The target was the large ribosomal subunit protein eL31 from the TACK group of archaea, and the binder was an antibody Fv with a heavy and a light chain. Residues are numbered sequentially along each chain.

Target sequence: MKDKGKEKSREVELTIPLKIARRKKPSWKRSEKAVKFLREFVMKNFKGYEVKIAPEVSNYIWSRGNENPPRKIKVTVIPDEEDKTALVKLPESD

Starting binder sequence: VH: EVQLQQSGAELVKPGASVKLSCTASGFDIAYPFMHWVKQRPEQGLEWIGRIWAKVGFTKYDPKFQGKATITADTSSNTAYLQLSSLTSEDTAVYYCARGNHLSYWGQGTTLTVSS VL: DIVLTQSQKFMSTSVGDRVSVTCKASQNVGKYLAWYQQKPGQSPKALIYSASKRHSGVPDRFTGSGSGTDFTLTISNVQSEDLAEYFCQQSYSSPDTFGGGTKLEIK

Folding the sequences together gives this model.
């Protein structure tokens, strides 16, 4: 996991490997399990925060059907200590 | 109860370095971002940077790049601000603050740089 | 850097009044605007986040409003303990920046 250094001060950009979700699951559940793995990964790094995955992230993981999630995904994570949430969204293009 | 306890006042000479500390109680420093803010009477509040202590990722205001180094020790629940090559412009009160909304602030540490 | 301008450096009011502290951003910051209170001799205290949301423990008389470039902190029913300096702060774009502050005095 690497900090890319270009994200805003209140967020981090993470590249999260999803290949584990592909190796140990029935092929038709790969995209479903990739989203679950992403959620669990963020939960471990932001203990005490409710993870909220933006629909665009799920849509991206499912964009090639239920069997072909990407091997890794770049996301932006925005923690909020007042709402106790960690919002996961796609990085904004520059 | 969330509290941030900062180290005591420092009087240092120009050209030296200093390391200020901010110890948290009531929460685990590993998870929220920890921020450092500089305050001078005529220049107001200036954001220095922040750290995600769990992995050590930092982000700085470019004008503090090279001046400030933010670190953390999750085992002692403490964040640090190191300031190098001190000048009179570094004389200020320095605050640590918790989270993306700066929800809790330490009491501040006065740094005086004097020849 | 995004510049936040608090055009009123100094305001004077009386207990029970309603006052408004303004903050103008040099570019659109959406709702990524916060308000802080600093009483004499103390560290800043968080009042408002996300333009209009009160932090826990902040009295209802403190109200944040606005979005984009124009923001207001309104203090209704001003109390003597509201004597402080008030700062806005944006977190939309790095680096975070603060307004220059507005000192509120009670007559």
């Amino acid at each position: 996991m690497k900090d890319k250094g270009k994200e805003k001060s209140r967020e981090v950009e993470l590249t999260i490997p999803l290949k584990i979700a592909r190796r140990k699951k029935p092929s038709w559940k790969r995209s479903e399990k990739a989203v679950k793995f992403l959620r669990e990964f963020v939960m471990k790094n932001f203990k005490g925060y409710e993870v909220k995955i933006a629909p665009e992230v799920s849509n991206y993981i499912w964009s090639r059907g239920n069997e072909n999630p990407p091997r890794k995904i770049k996301v932006t994570v925005i923690p909020d200590e007042e709402d106790k949430t960690a919002l996961v969204k796609l990085p904004e293009s520059d | 109860e969330v509290q941030l306890q900062q180290s005591g006042a420092e009087l240092v000479k120009p050209g030296a370095s200093v390391k200020l500390s901010c110890t948290a109680s009531g929460f685990d420093i590993a998870y929220p971002f920890m921020h450092w803010v500089k305050q001078r009477p005529e220049q107001g509040l200036e954001w220095i940077g922040r750290i995600w202590a769990k992995v050590g990722f930092t982000k700085y205001d470019p004008k503090f790049q090279g001046k400030a180094t933010i670190t953390a020790d999750t085992s002692s629940n403490t964040a640090y601000l190191q300031l190098s090559s001190l000048t009179s412009e570094d004389t200020a009160v320095y605050y640590c603050a918790r989270g993306n909304h700066l929800s809790y602030w330490g009491q501040g540490t006065t740094l005086t740089v004097s020849s | 850097d995004i510049v936040l301008t608090q055009s009123q450096k100094f305001m004077s009011t009386s207990v029970g009044d309603r006052v408004s502290v303004t903050c103008k951003a040099s570019q659109n910051v959406g709702k990524y605007l916060a308000w802080y209170q600093q009483k004499p001799g103390q560290s800043p205290k968080a009042l408002i986040y996300s333009a209009s949301k009160r932090h826990s423990g902040v009295p209802d008389r403190f109200t944040g409003s606005g979005s984009g470039t124009d923001f207001t902190l309104t203090i209704s029913n001003v109390q003597s303990e509201d004597l402080a300096e008030y700062f806005c702060q944006q977190s939309y774009s790095s680096p975070d920046t603060f307004g220059g502050g507005t000192k509120l005095e009670i007559k």

Every structure and every effect on binding described here was computed from models, and none has been tested at the bench.

Variant 1: light-chain S94T

The first template was the starting binder. Its light-chain S94, in CDR-L3, sat near the target's S9 without making much of it. The swap to threonine kept the hydroxyl and added a methyl group.

Note on S94T: predicted binding stayed put, so the starting binder remained the template. In the model, the T94 side chain hydrogen-bonded to the backbone of the target's E7 and S9 and packed against E7. These extra contacts brought no predicted gain, and the contacts themselves don't say why.

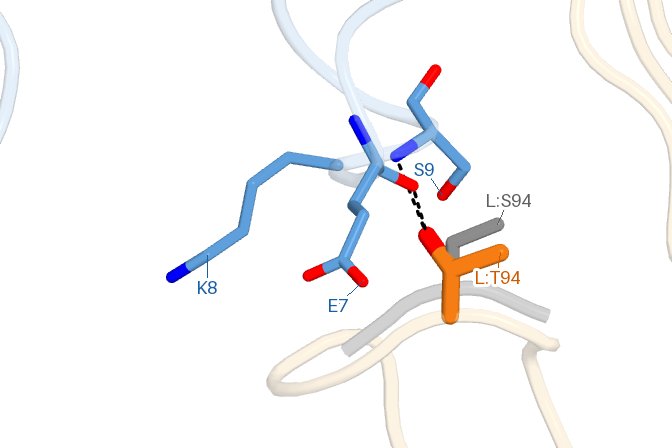
Light-chain S94T, with the old side chain in gray, the new one in orange and the target's E7, K8 and S9 in blue. Each close-up shows one of several predicted models, with close polar atoms joined by dashes; the text counts only contacts that most of the models share.

Variant 2: heavy-chain K54R + L102F + light-chain Y92S

Three swaps were made together. Heavy-chain K54, in CDR-H2, packed against the target's N45. Heavy-chain L102, in CDR-H3, lay loosely beside R10 and E81, and light-chain Y92, in CDR-L3, only grazed K8.

With K54R + L102F + Y92S applied, the binder was predicted to hold the target more tightly, a plain gain, and all three swaps were carried into the template. R54 still packed on N45 and now hydrogen-bonded to it as well. F102 and S92 made only slight contact. Elsewhere, heavy-chain P32 gained packing on Y49, while H35 lost its packing on R10. Arginine's larger polar head group may have helped at position 54, but the three swaps can't be separated.

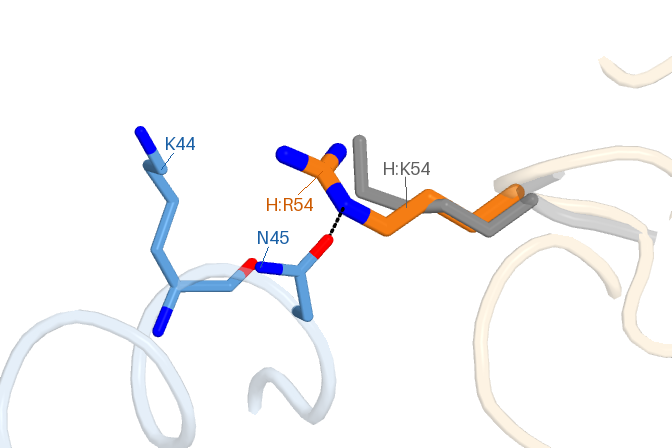
Heavy-chain K54R beside the target's K44 and N45.

Variant 3: heavy-chain R54E + light-chain H55N + S56K

Heavy-chain R54 was the residue just introduced, packed on and hydrogen-bonded to the target's N45. Light-chain H55, in CDR-L2, hydrogen-bonded to E82 and packed against it, while its neighbor S56 merely came near E82.

With R54E + H55N + S56K applied, binding to the target was presumably reduced, by a plain margin, and the template was kept. E54 had little contact with N45, and neither N55 nor K56 engaged E82 firmly. Light-chain Y49 also lost its packing on E82. New contacts appeared, including a salt bridge from heavy-chain R50 to E7 and a hydrogen bond from light-chain Q89 to R10, but they evidently didn't compensate. Glutamate and asparagine are shorter than the residues they replaced, which may explain the lost reach; the share of each swap is unknown.

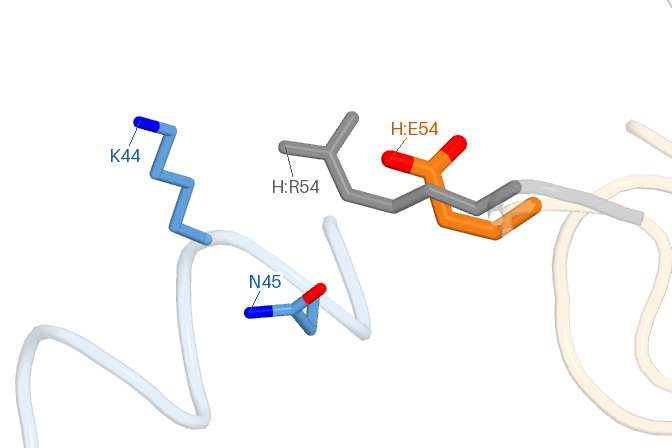
Heavy-chain R54E beside the target's K44 and N45.

Variant 4: heavy-chain V55I + R98K + light-chain D96Q

In the template, heavy-chain V55, in CDR-H2, had no lasting contact with the target. Heavy-chain R98, in CDR-H3, passed close to Y49 and E81, and light-chain D96, in CDR-L3, hydrogen-bonded to S9.

Predicted binding of the target after V55I + R98K + D96Q remained comparable, and the template didn't change. Q96 kept the hydrogen bond to S9 and added packing on it. I55 came near M1 and N45, while K98 lay close to the target's K84, a pairing of like charges. Light-chain K53 gained a salt bridge to D83, and S91 traded its packing on R10 for a backbone hydrogen bond. Glutamine is polar, like aspartate, which probably explains why the S9 contact survived.

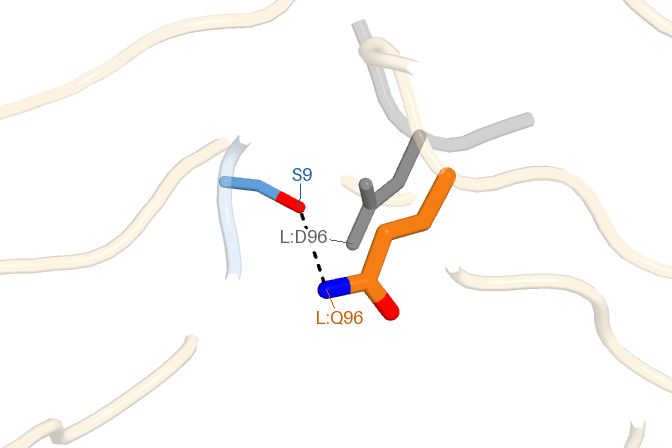
Light-chain D96Q beside the target's S9.

Variant 5: heavy-chain W52F + R54D + F57E

All three swaps fell in CDR-H2. W52 packed across the target's V12, L14, N45 and F46. R54 held N45 by packing and a hydrogen bond, and F57 packed on M1.

W52F + R54D + F57E left the binder's predicted hold on the target far looser than the template's, so the template stood. F52 kept V12 and F46 but lost L14 and N45. D54 made only passing contact with N45, and E57 packed on V12 instead of M1. Heavy-chain P32 also lost its packing on F46. The likely cause is a loss of aromatic surface and reach across this patch, though the set doesn't show which swap cost most.

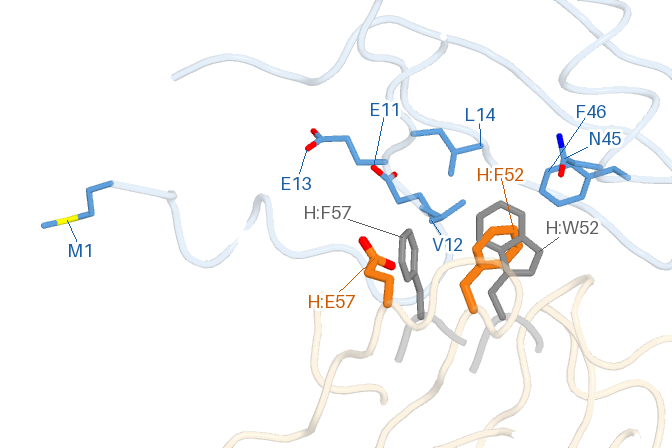
Heavy-chain W52F and F57E beside the target's M1, E11, V12, E13, L14, N45 and F46.

Variant 6: heavy-chain R54K + N100D + light-chain S92Y

Heavy-chain R54 had the same N45 contacts as before. Heavy-chain N100, in CDR-H3, was much busier: its side chain hydrogen-bonded to the backbone of the target's R10 and P79, it packed on R10, and its own backbone hydrogen-bonded to E81. Light-chain S92 only skimmed K8.

Note on R54K + N100D + S92Y: predicted binding went down by a large margin, and the template was retained. K54 packed on N45 without the hydrogen bond, and Y92 did no more than S92 had. D100 lost the side-chain bonds to R10 and P79, and its negative charge sat close to that of E81, although its side chain did bond to E81's backbone. Heavy-chain H101 let go of E81 and E82. Repulsion between acids is a plausible contributor, but the other swaps may have mattered too.

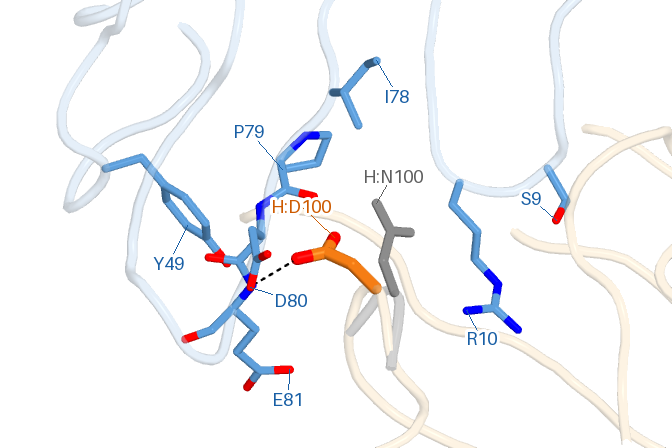
Heavy-chain N100D beside the target's S9, R10, Y49, I78, P79, D80 and E81.

Variant 7: heavy-chain R50P + F102Y + light-chain H55M

Heavy-chain R50, in CDR-H2, used its side chain to hydrogen-bond to the backbone of the target's S9 and E11. Heavy-chain F102 sat loosely near E81, and light-chain H55 packed on and hydrogen-bonded to E82.

This binder, carrying R50P + F102Y + H55M, was predicted to bind the target much more loosely, and the template was unchanged. P50 came near S9 but held nothing. M55 still packed on E82 without the hydrogen bond, and Y102 remained peripheral. Heavy-chain N100 also lost its side-chain bond to the backbone of R10. Proline's side chain can't form hydrogen bonds, which accounts for the contacts missing at position 50, but not necessarily for the whole drop.

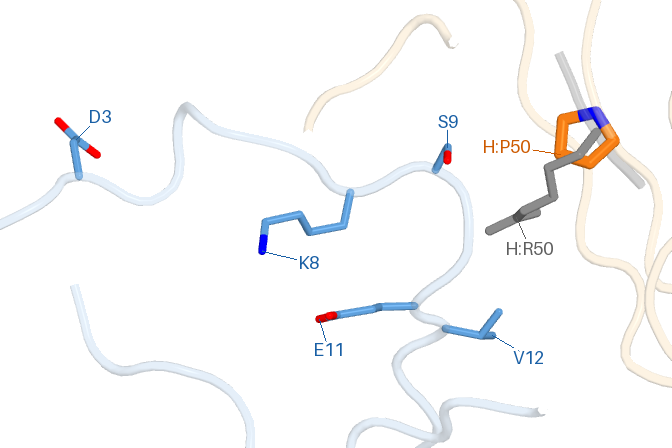
Heavy-chain R50P beside the target's D3, K8, S9, E11 and V12.

Variant 8: heavy-chain N100Q

This swap tested position 100 alone. N100 still bonded through its side chain to the backbone of R10 and P79, packed on R10, and bonded through its own backbone to E81.

With N100Q applied, binding to the target was presumably reduced, by a plain margin, so N100 stayed in the template. Q100 kept the packing on R10 and made backbone hydrogen bonds to R10 and E81, but both side-chain bonds were gone. Glutamine carries the same amide on a longer side chain, so the likely reason is that the amide no longer fit where asparagine's had.

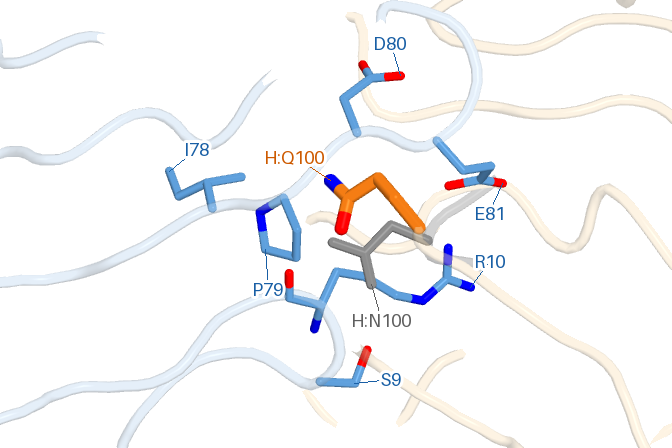
Heavy-chain N100Q beside the target's S9, R10, I78, P79, D80 and E81.

Variant 9: heavy-chain P32I

Heavy-chain P32, in CDR-H1, packed on the target's F46, Y49 and P79. Isoleucine is also nonpolar, but more flexible.

Predicted binding of the target after P32I improved by a large margin, and the swap was carried into the template. I32 packed on E81 instead, and the whole binder shifted on the target. Heavy-chain W52 gained packing on Y49 and a side-chain hydrogen bond to the backbone of N45, but gave up L14. F33 lost E11, W47 lost S9, and R50 came close to the like-charged R10. The gain may owe more to the new placement than to I32's own contacts, which don't explain its size.

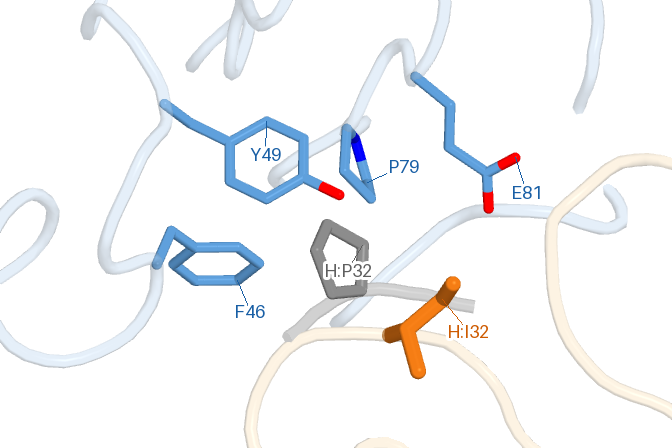
Heavy-chain P32I beside the target's F46, Y49, P79 and E81.

Variant 10: light-chain S93M

Light-chain S93, in CDR-L3, lay near the target's S9 with no firm contact. Methionine offered a longer, nonpolar side chain.

S93M left the binder's predicted hold on the target as it was, and the template kept its serine. M93 reached the neighborhood of K8 and S9 but settled on neither. A greasy side chain probably has little to gain beside a charged lysine and a polar serine.

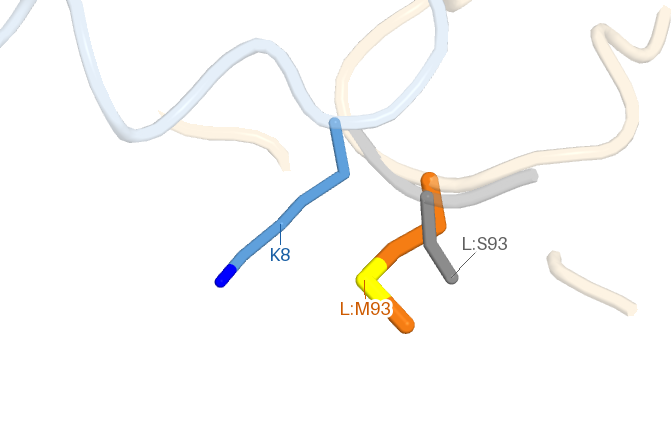
Light-chain S93M beside the target's K8.

Variant 11: heavy-chain F102Q + light-chain Y32N + D96L

Light-chain Y32, in CDR-L1, hydrogen-bonded through its side chain to the backbone of the target's D3 and packed on D3, K6 and E7. Light-chain D96 hydrogen-bonded to S9 and formed a salt bridge with R10. Heavy-chain F102 only brushed R10.

Note on F102Q + Y32N + D96L: predicted binding went down by a plain margin, and the template was kept. N32 and Q102 made no lasting contact, and L96 merely sat near S9. Light-chain S91 also lost a hydrogen bond to E7. Leucine can't replace aspartate's charge, and asparagine lacks tyrosine's ring, so either loss could have contributed.

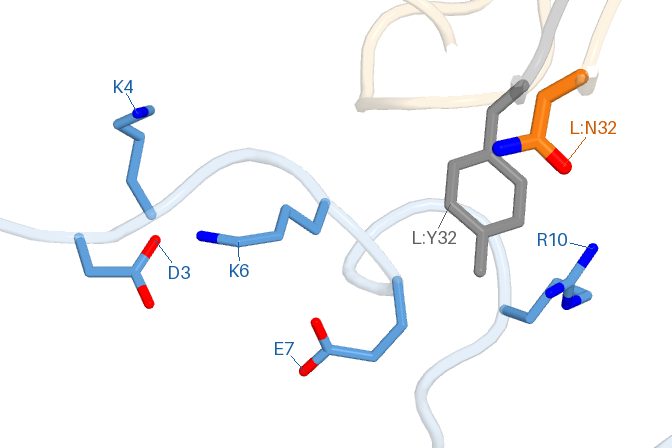
Light-chain Y32N beside the target's D3, K4, K6, E7 and R10.

Variant 12: heavy-chain R50K

Heavy-chain R50 bonded through its side chain to the backbone of S9 and E11 and packed on S9, with its positive charge close to that of the target's R10.

This binder with R50K was predicted to bind the target just as the template did, and arginine stayed. K50 kept both hydrogen bonds but lost the packing on S9, and the close approach to R10 disappeared. Lysine is also long and positively charged, which likely let it do the same job.

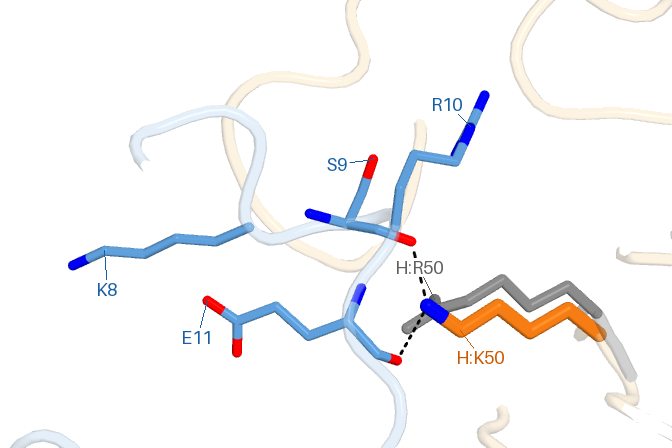
Heavy-chain R50K beside the target's K8, S9, R10 and E11.

Variant 13: heavy-chain Y31L + light-chain Y32I + S93G

Heavy-chain Y31, in CDR-H1, packed on the target's N45, F46 and K47. Light-chain Y32 held D3, K6 and E7 as before, and light-chain S93 lay near S9.

With Y31L + Y32I + S93G applied, binding to the target was presumably much reduced, and the template survived. L31 lost all that packing, keeping only a backbone hydrogen bond to Y49. I32 still packed on D3 and E7 but lost K6 and the hydrogen bond, and G93 had only slight contact with K8. Heavy-chain W52 also lost V12. Two aromatic rings were removed at once, a likely cause, though their costs can't be divided.

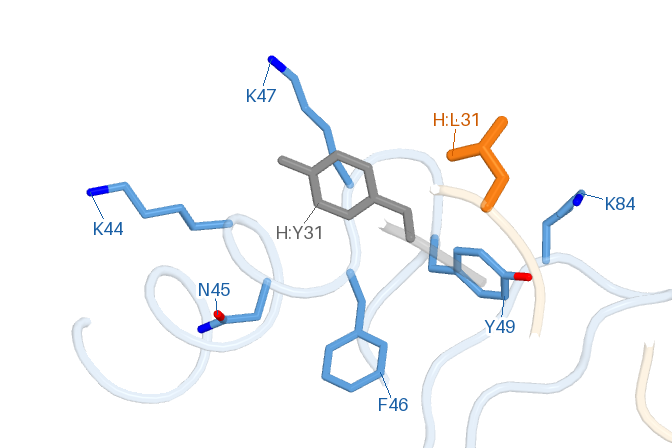
Heavy-chain Y31L beside the target's K44, N45, F46, K47, Y49 and K84.

Variant 14: heavy-chain R50H + light-chain Y49I + S94N

Heavy-chain R50 had the contacts described for R50K. Light-chain Y49, a framework residue, packed on and hydrogen-bonded to the target's E82, and light-chain S94 packed on S9.

Predicted binding of the target after R50H + Y49I + S94N remained comparable, so the template didn't move. Yet H50, I49 and N94 all had weaker contact than the residues they replaced. The contacts don't explain why this cost nothing.

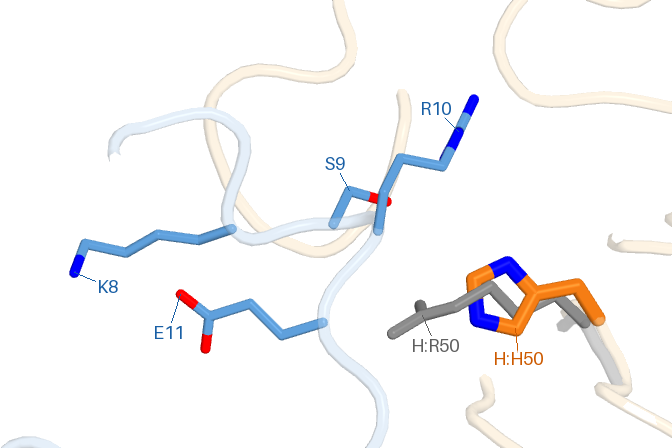
Heavy-chain R50H beside the target's K8, S9, R10 and E11.

Variant 15: light-chain S91T

Light-chain S91, in CDR-L3, hydrogen-bonded to the target's E7 and packed on it, and its backbone bonded to S9. Threonine kept the hydroxyl with one more methyl group.

S91T left the binder's predicted hold on the target as it was, and serine was kept. T91 retained every one of those contacts and added packing on R10. Keeping the hydroxyl probably preserved the essentials, while the added methyl brought no predicted benefit.

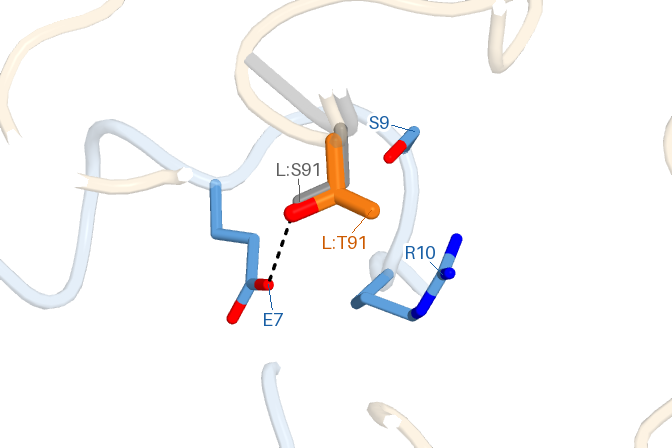
Light-chain S91T beside the target's E7, S9 and R10.

The final design

The best design overall was the template set by P32I. It carried heavy-chain P32I, K54R and L102F and light-chain Y92S, and its predicted binding was far better than that of the starting binder.

Final binder sequence: VH: EVQLQQSGAELVKPGASVKLSCTASGFDIAYIFMHWVKQRPEQGLEWIGRIWARVGFTKYDPKFQGKATITADTSSNTAYLQLSSLTSEDTAVYYCARGNHFSYWGQGTTLTVSS VL: DIVLTQSQKFMSTSVGDRVSVTCKASQNVGKYLAWYQQKPGQSPKALIYSASKRHSGVPDRFTGSGSGTDFTLTISNVQSEDLAEYFCQQSSSSPDTFGGGTKLEIK

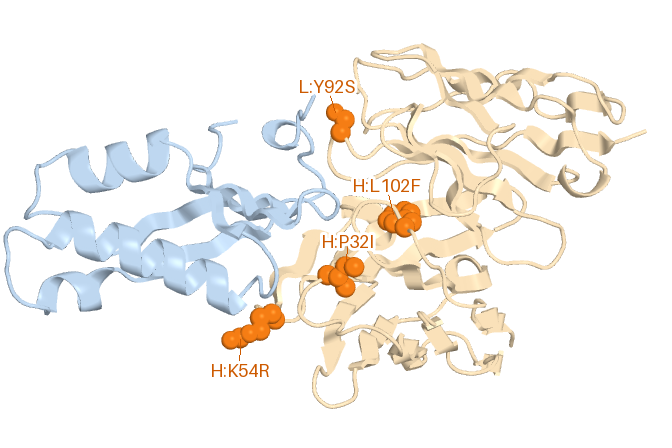
The whole final complex, with the target in pale blue, the binder in pale orange and the side chains that differ from the start as orange spheres.

What this target wants from a binder

The predictions favor a heavy chain that grips the target's strand and loop around R10, V12 and P79 while reaching over to N45 and F46. Asparagine is the choice at heavy-chain position 100: lengthening it to glutamine was costly on its own, and aspartate appeared in a much weaker set. Isoleucine is favored over proline at position 32, the clearest single gain. Position 50 accepts arginine or lysine; histidine was tolerated in a combination, while proline belonged to a poor one.

Other preferences are less certain because swaps came together. Aromatic residues look valuable at heavy-chain 31 and 52 and light-chain 32. Arginine looks best at heavy-chain 54, where lysine, glutamate and aspartate each appeared in weaker sets. At light-chain 96, a polar side chain able to bond S9 seems sensible: glutamine was tolerated, while leucine came in a weaker set.

Light-chain 91, 93 and 94 tolerated the single swaps tried, so they offer room for change but little expected gain. The predictions advise against trimming the aromatic contacts or placing an acid at heavy-chain 100, near the target's E81. They also caution against counting contacts alone: some added contacts brought no benefit, and some lost ones carried no penalty.